Point mutations in a minibinder designed against an AraC effector-binding domain

The target was an AraC effector-binding domain-containing protein from Gammaproteobacteria.

Target sequence: MKHRILELPAFDLVGMEFKPASDGSIRALWQRFLPQAPQLANRTDAQVLYGLCTHDERGEFRYIAGAQVSPAEVPPGMLQIRVPAQKYAVFVHRGTVDEMPDSFQRIYSELLALRGLEPRQAPAFERYDEHFKGPDDPASEVELYIPVY

Starting binder sequence: SEEKLEAIRKELERFRDSGRLNFKEIRDYLKRQMTDDEEEQEEILSVLASVFKNFPGFVAWLIDAVMQ

Computed backbone of the complex, before any changes:
């Protein structure tokens, strides 16, 4: 699994938060969010969606399915969250969504250390573009942005 | 209970400190700890997020797998 180093400025997402008890799965969250994404008038890239993996101020887990926006009024049932300016190691997951944990396990357990990279306590995210062929297609590609020092 | 949460924390720390984030073993362990009590679920997930605070993508998909 090759990686690139990339620095990004801060950007804003609007989306829906994963509620494990009520959603039951991240897939169900995406099924709620996907029909709404085209309705976002302030969306800045119609080809790209994000899965944000983060924590709140109290250290509680958060996952947000969202789209990049210019700041504006947040639709009912959604939230806006800022992703800070950050340096990333960007890896490409190839496979189904069910195989996503294997990629994260490999990145965090092995690849970062082998490449002299140190993970930061900052949001990580998945970036879905035209190379994502659906959650069950083994030819799907998903970019995994890992915050690093 | 506080005793159960502390035992879970120590076991998750052993997984983390082993140098291998074995997703399937951690998932199976946590599935055995989960109950239908929503408050207890939230407490266990909070412990999980705390132990693996440097690995948010792993945490996200582990929670996904455990809650199914």
């Amino acid at each position: 699994m090759k990686h690139r180093i990339l620095e990004l400025p801060a950007f804003d997402l609007v989306g829906m938060e994963f509620k494990p008890a009520s959603d039951g799965s991240i897939r169900a969250l995406w099924q709620r969010f996907l029909p709404q994404a085209p309705q976002l008038a302030n969306r800045t890239d119609a080809q790209v969606l994000y899965g944000l993996c983060t924590h709140d101020e109290r250290g509680e887990f958060r996952y947000i399915a969202g789209a990049q926006v210019s700041p504006a009024e947040v639709p009912p049932g959604m939230l806006q969250i800022r992703v800070p300016a950050q340096k990333y190691a960007v890896f490409v997951h190839r496979g189904t969504v069910d195989e996503m944990p294997d990629s994260f396990q490999r990145i965090y357990s092995e690849l970062l250390a082998l490449r002299g990279l140190e993970p930061r306590q900052a949001p990580a995210f998945e970036r879905y573009d035209e190379h994502f062929k659906g959650p069950d297609d083994p030819a799907s590609e998903v970019e995994l942005y890992i915050p690093v020092y | 209970s506080e005793e159960k949460l502390e035992a879970i924390r120590k076991e998750l720390e052993r997984f983390r400190d082993s140098g291998r984030l074995n997703f399937k073993e951690i998932r199976d362990y946590l599935k055995r700890q989960m109950t239908d009590d929503e408050e207890e679920q939230e407490e266990i997930l909070s412990v999980l997020a705390s132990v693996f605070k440097n690995f948010p993508g792993f945490v996200a998909w582990l929670i996904d797998a455990v809650m199914q």

All structures and binding outcomes described here were computed, and none rests on experimental measurement.

In trial 1, D64Q left the design a much weaker predicted binder. Asp64, in the binder's fourth helix, lay against target Ile26 and hydrogen-bonded to its backbone. Gln64 kept both interactions and also reached target Ser25, while binder Gln68 lost its contact with that serine. Since the hydrogen bond survived, the extra length or missing charge may have been responsible. The starting design remained the incumbent.

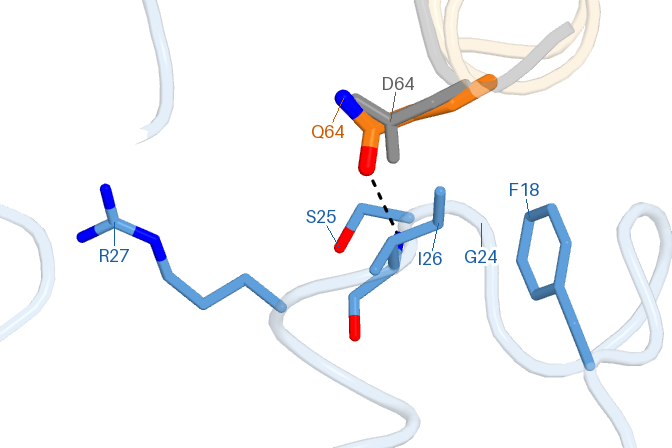
D64Q with target Phe18, Gly24, Ser25, Ile26 and Arg27, showing the old side chain in gray, the new one in orange and target residues in blue. Here and below, any dashes link polar atoms that lie close in one sampled model; the text counts only contacts that most of the models share.

In trial 2, the F23M variant's predicted grip on the target was looser than before. Phe23, in the binder's second helix, rested on target Pro101 and made a backbone hydrogen bond to target Gln105. Methionine preserved both interactions. Aromatic rings stack well on proline, and a flexible chain was perhaps a poorer partner. The mutation was dropped.

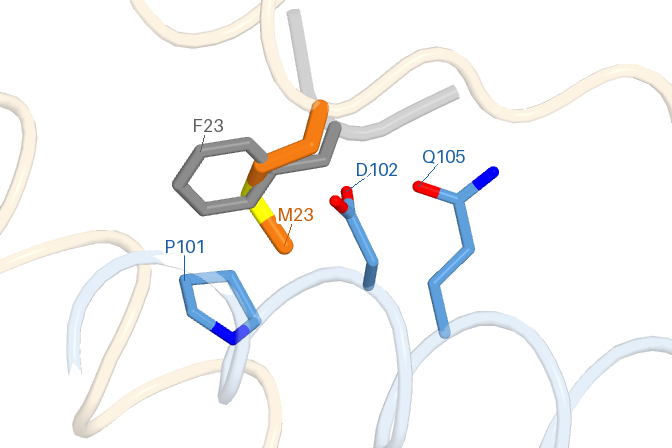
F23M with target Pro101, Asp102 and Gln105.

Trial 3 tested F55Y, and the computed verdict was an improved binder. Phe55, in the loop preceding the binder's fourth helix, leaned against target Tyr108, as did the new tyrosine. The added hydroxyl may have suited a partly exposed position, but it formed no identified hydrogen bond, and the contacts did not explain the gain. The F55Y variant became the incumbent.

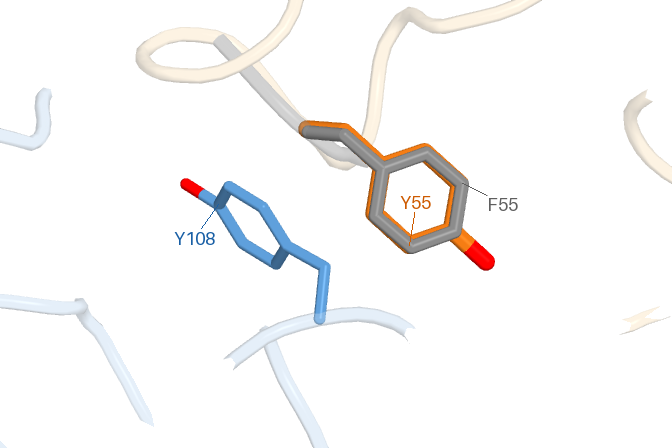
F55Y with target Tyr108.

In trial 4, introducing D64Q into the new incumbent sharply lowered its predicted affinity. Gln64 again retained the interactions with target Ile26 and touched Ser25, this time adding a hydrogen bond to the backbone of Arg27. Elsewhere, binder Ala60 met target Tyr63, and binder Ile63 met target Phe18. These additions did not rescue glutamine, which had now been rejected in both backgrounds.

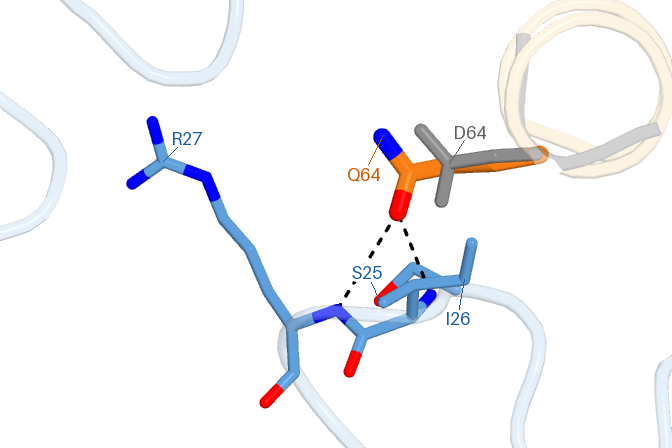
D64Q with target Ser25, Ile26 and Arg27.

In trial 5, E38D left the design about as good a binder in the prediction. Glu38, in the binder's third helix, touched target Ala21, whereas the shorter aspartate had no persistent contact with the target. That contact therefore seemed to contribute little. The incumbent was retained.

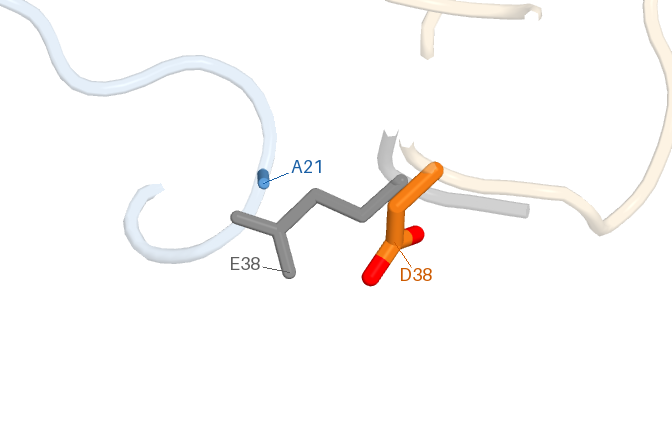
E38D with target Ala21.

In trial 6, the W61Y variant's modelled grip was neither appreciably tighter nor looser. Trp61, in the binder's fourth helix, sat among target Ile26, Val97, Met100, Pro101 and Phe104, and both touched and hydrogen-bonded to Glu126. Tyrosine, also an aromatic hydrogen-bond donor, kept all of this except the contact with Val97. Binder Asn54 gained a hydrogen bond to the backbone of target Gln121, while binder Glu38 and Leu45 lost contact with target Ala21 and Pro20, respectively. The mutation was not carried forward.

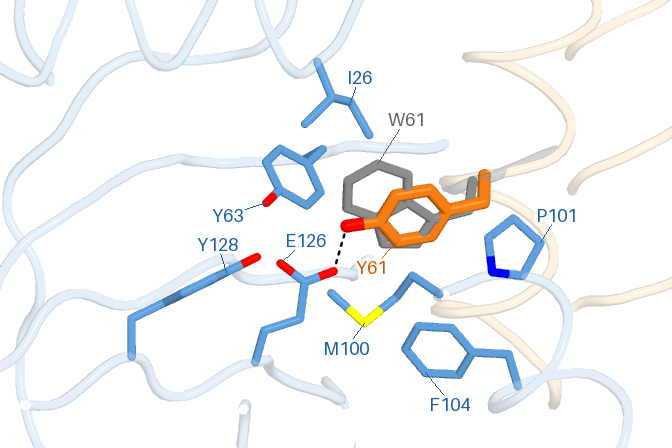
W61Y with target Ile26, Tyr63, Met100, Pro101, Phe104, Glu126 and Tyr128.

Trial 7 tested N54A, and the predicted verdict was an equivalent binder. Asn54, in a binder loop, only grazed target Tyr108, Pro119, Arg120 and Gln121. Alanine remained in faint contact with all but Arg120, suggesting that the amide had been doing little. The incumbent stood.

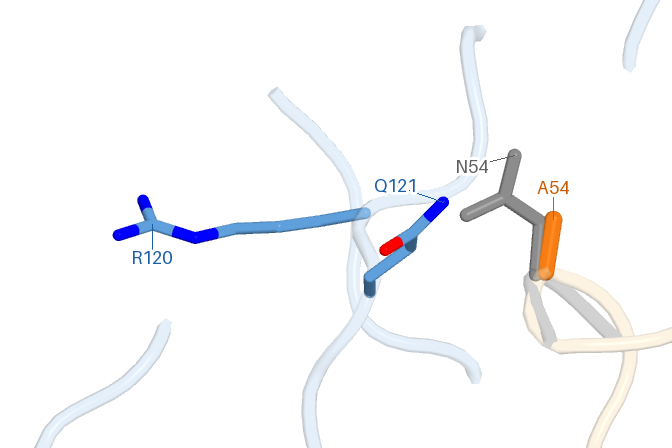
N54A with target Arg120 and Gln121.

In trial 8, introducing D64A lowered the binder's predicted affinity. Alanine still touched target Ile26 and newly met Phe18, and binder Ala60 reached target Tyr63, but the hydrogen bond to the Ile26 backbone was gone. That loss could account for this result, though not for the larger penalty with glutamine, which kept the bond. Together, the variants suggested that the site preferred a short, charged hydrogen-bond acceptor. Asp64 was kept.

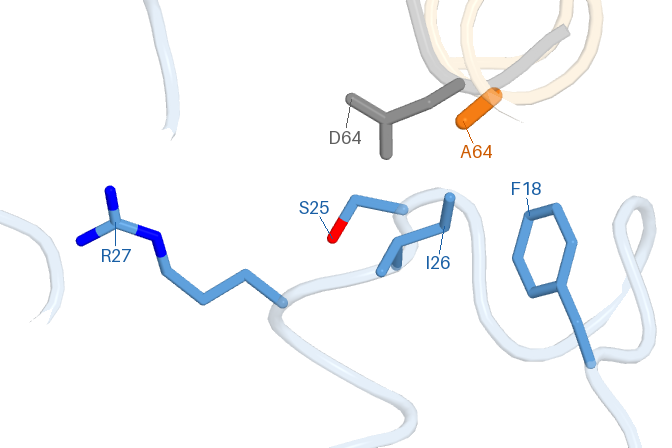
D64A with target Phe18, Ser25, Ile26 and Arg27.

In trial 9, K53R left the design an equally good binder by computation. Lys53, in a binder loop, lay against target Gln121, and arginine did the same. Both side chains are long and positively charged, which probably made them interchangeable here. The incumbent was unchanged.

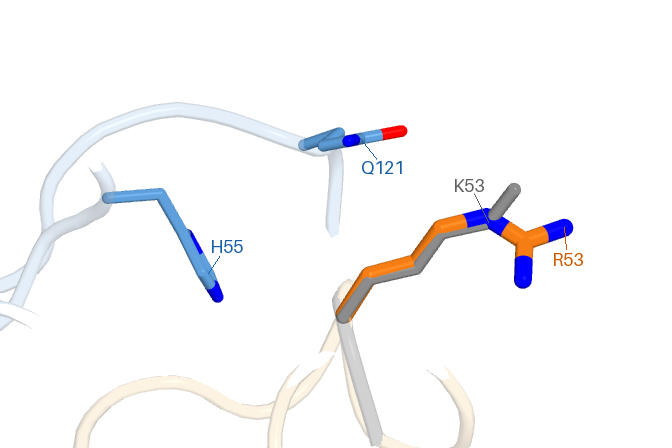
K53R with target His55 and Gln121.

In trial 10, the W61V variant's predicted grip was about the same as before. Valine touched only target Pro101 and Phe104, giving up tryptophan's contacts with Ile26, Val97, Met100 and Glu126, including the hydrogen bond. Binder Phe58 newly met target Phe104 and may have partly compensated. Even so, the contacts did not readily explain why so much could be removed without a clear penalty. Trp61 stayed in the incumbent.

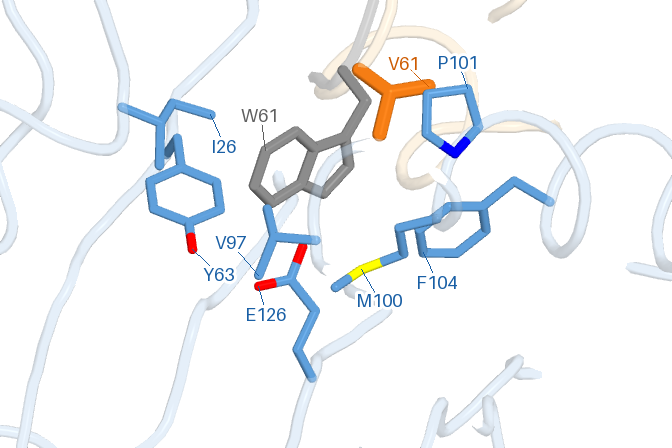
W61V with target Ile26, Tyr63, Val97, Met100, Pro101, Phe104 and Glu126.

Trial 11 tested A49L, and the computed verdict was a severely impaired binder. Ala49, in the binder's third helix, sat against target Phe61. Leucine also touched that ring, but contacts changed across the interface. Binder Leu21 lost target Tyr108 and Ser109, and binder Glu38 lost target Ala21. Meanwhile, binder Lys53 gained a backbone hydrogen bond to target His55, and binder Ala60 and Ile63 met target Tyr63 and Phe18, respectively. The larger side chain had probably shifted the binder by crowding a space suited to a methyl group. It was rejected.

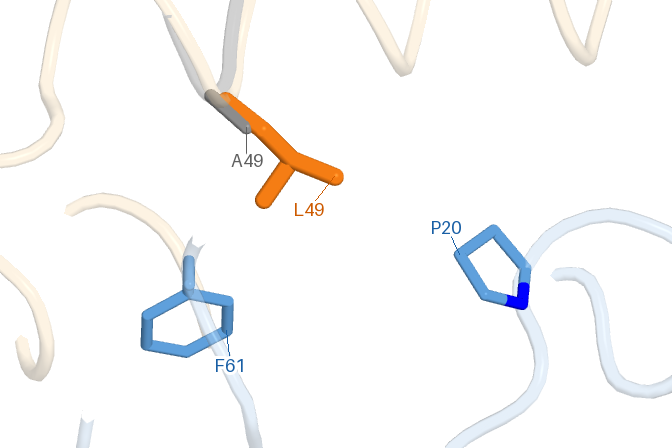
A49L with target Pro20 and Phe61, with the old binder superimposed on the new pose.

In trial 12, introducing R20Q roughly preserved the predicted affinity. Arg20, in a binder loop, only brushed target Ser109, and glutamine was similarly marginal against Gln105 and Ser109. The positive charge appeared dispensable at this edge of the interface. The incumbent was kept.

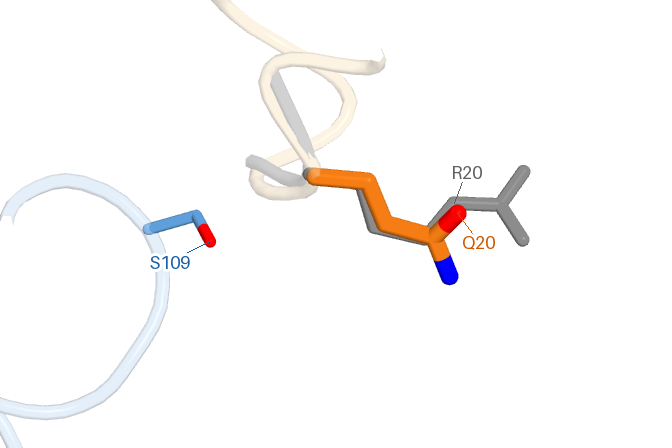
R20Q with target Ser109.

In trial 13, E38L left the design a comparable predicted binder. Leucine made only glancing contact with target Ala21, where glutamate had rested, and binder Ala60 lost contact with target Phe61. Together with E38D, this suggested that neither charge nor length mattered much at position 38. The mutation was not adopted.

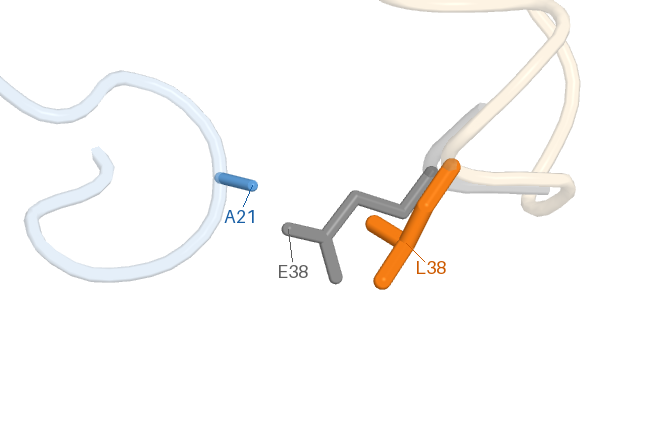
E38L with target Ala21.

In trial 14, the F23E variant's modelled grip was far looser than before. Glutamate retained the contact with target Pro101 and the backbone hydrogen bond to Gln105, but placed a negative charge near target Asp102. Like methionine, it lacked an aromatic ring, and the added repulsion plausibly explained its larger penalty. Phe23 was retained.

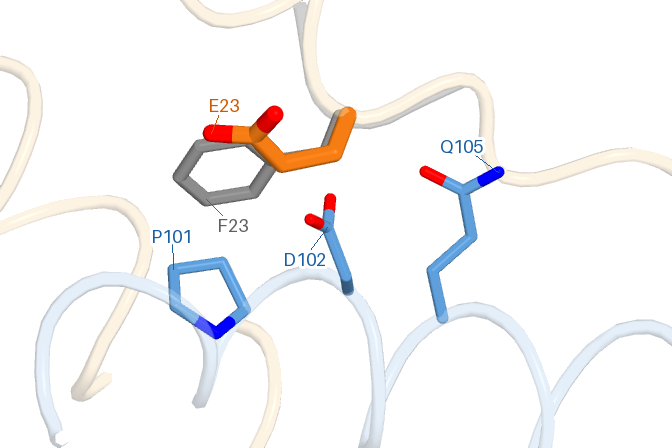
F23E with target Pro101, Asp102 and Gln105.

Trial 15 tested N54Q, and the predicted verdict was a binder on a par with the incumbent. Glutamine skimmed target Tyr108 and Pro119 and lacked asparagine's faint contacts with Arg120 and Gln121. Lengthening the polar side chain created no firm interaction, and the mutation was set aside.

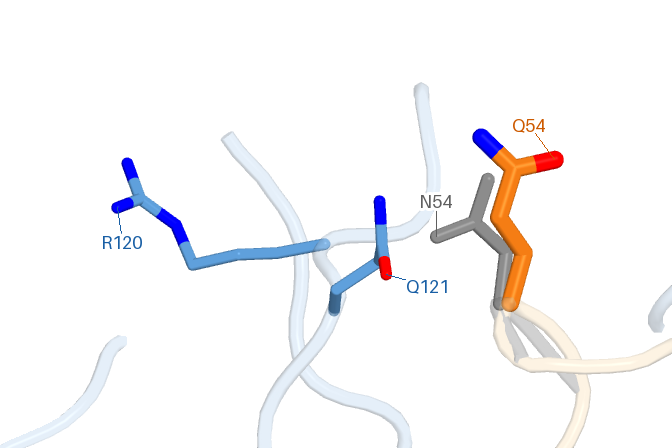
N54Q with target Arg120 and Gln121.

In trial 16, introducing N54L raised the binder's predicted affinity. Where asparagine had made only weak contacts, leucine settled against target Gln121. Its branched, nonpolar side chain may have covered the aliphatic part of that residue in a way that small alanine and the polar amides could not. This variant became the incumbent.

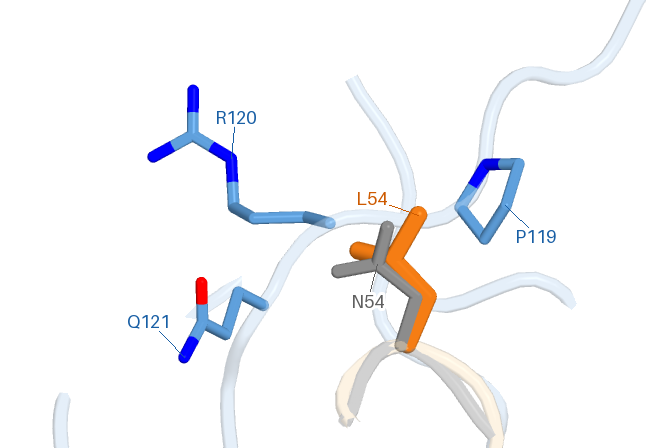
N54L with target Pro119, Arg120 and Gln121.

The best design overall thus carried F55Y and N54L. It was predicted to bind far better than the starting design, and its interface was modelled with confidence.

Final binder sequence: SEEKLEAIRKELERFRDSGRLNFKEIRDYLKRQMTDDEEEQEEILSVLASVFKLYPGFVAWLIDAVMQ

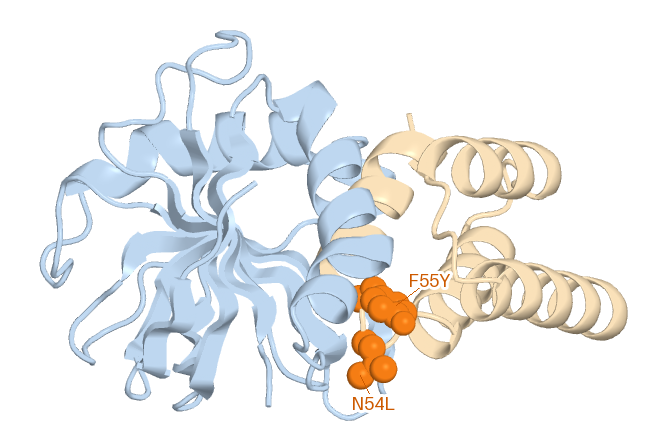
The final complex, with the target in pale blue, the binder in pale orange and the side chains changed by N54L and F55Y as orange spheres.

Against this target, the predictions favored an aromatic ring at binder position 23 beside target Pro101, a small residue at position 49 against target Phe61, and aspartate at position 64 to hydrogen-bond to the target's Ile26 backbone. In the loop before the fourth helix, they favored leucine at position 54 against target Gln121 and tyrosine at position 55 against target Tyr108. They disfavored methionine at 23 and alanine at 64 and, more strongly, an acidic residue at 23 near target Asp102, leucine's bulk at 49 and glutamine at 64.

The fourth helix supplied much of the remaining modelled interface, with Pro56, Phe58, Val59, Ala60, Ile63 and Met67 forming a nonpolar face against target Cys53, Gln105, Tyr108, Phe61 and Pro20. Binder Leu21 also lay against target Tyr108, and binder Ser46 hydrogen-bonded to target Glu60, but none of these positions was varied. Binder positions 20, 38 and 53 tolerated the substitutions tried. So did position 61, where, despite tryptophan's extensive contacts, the predictions accepted tyrosine or even valine beside target Pro101 and Phe104.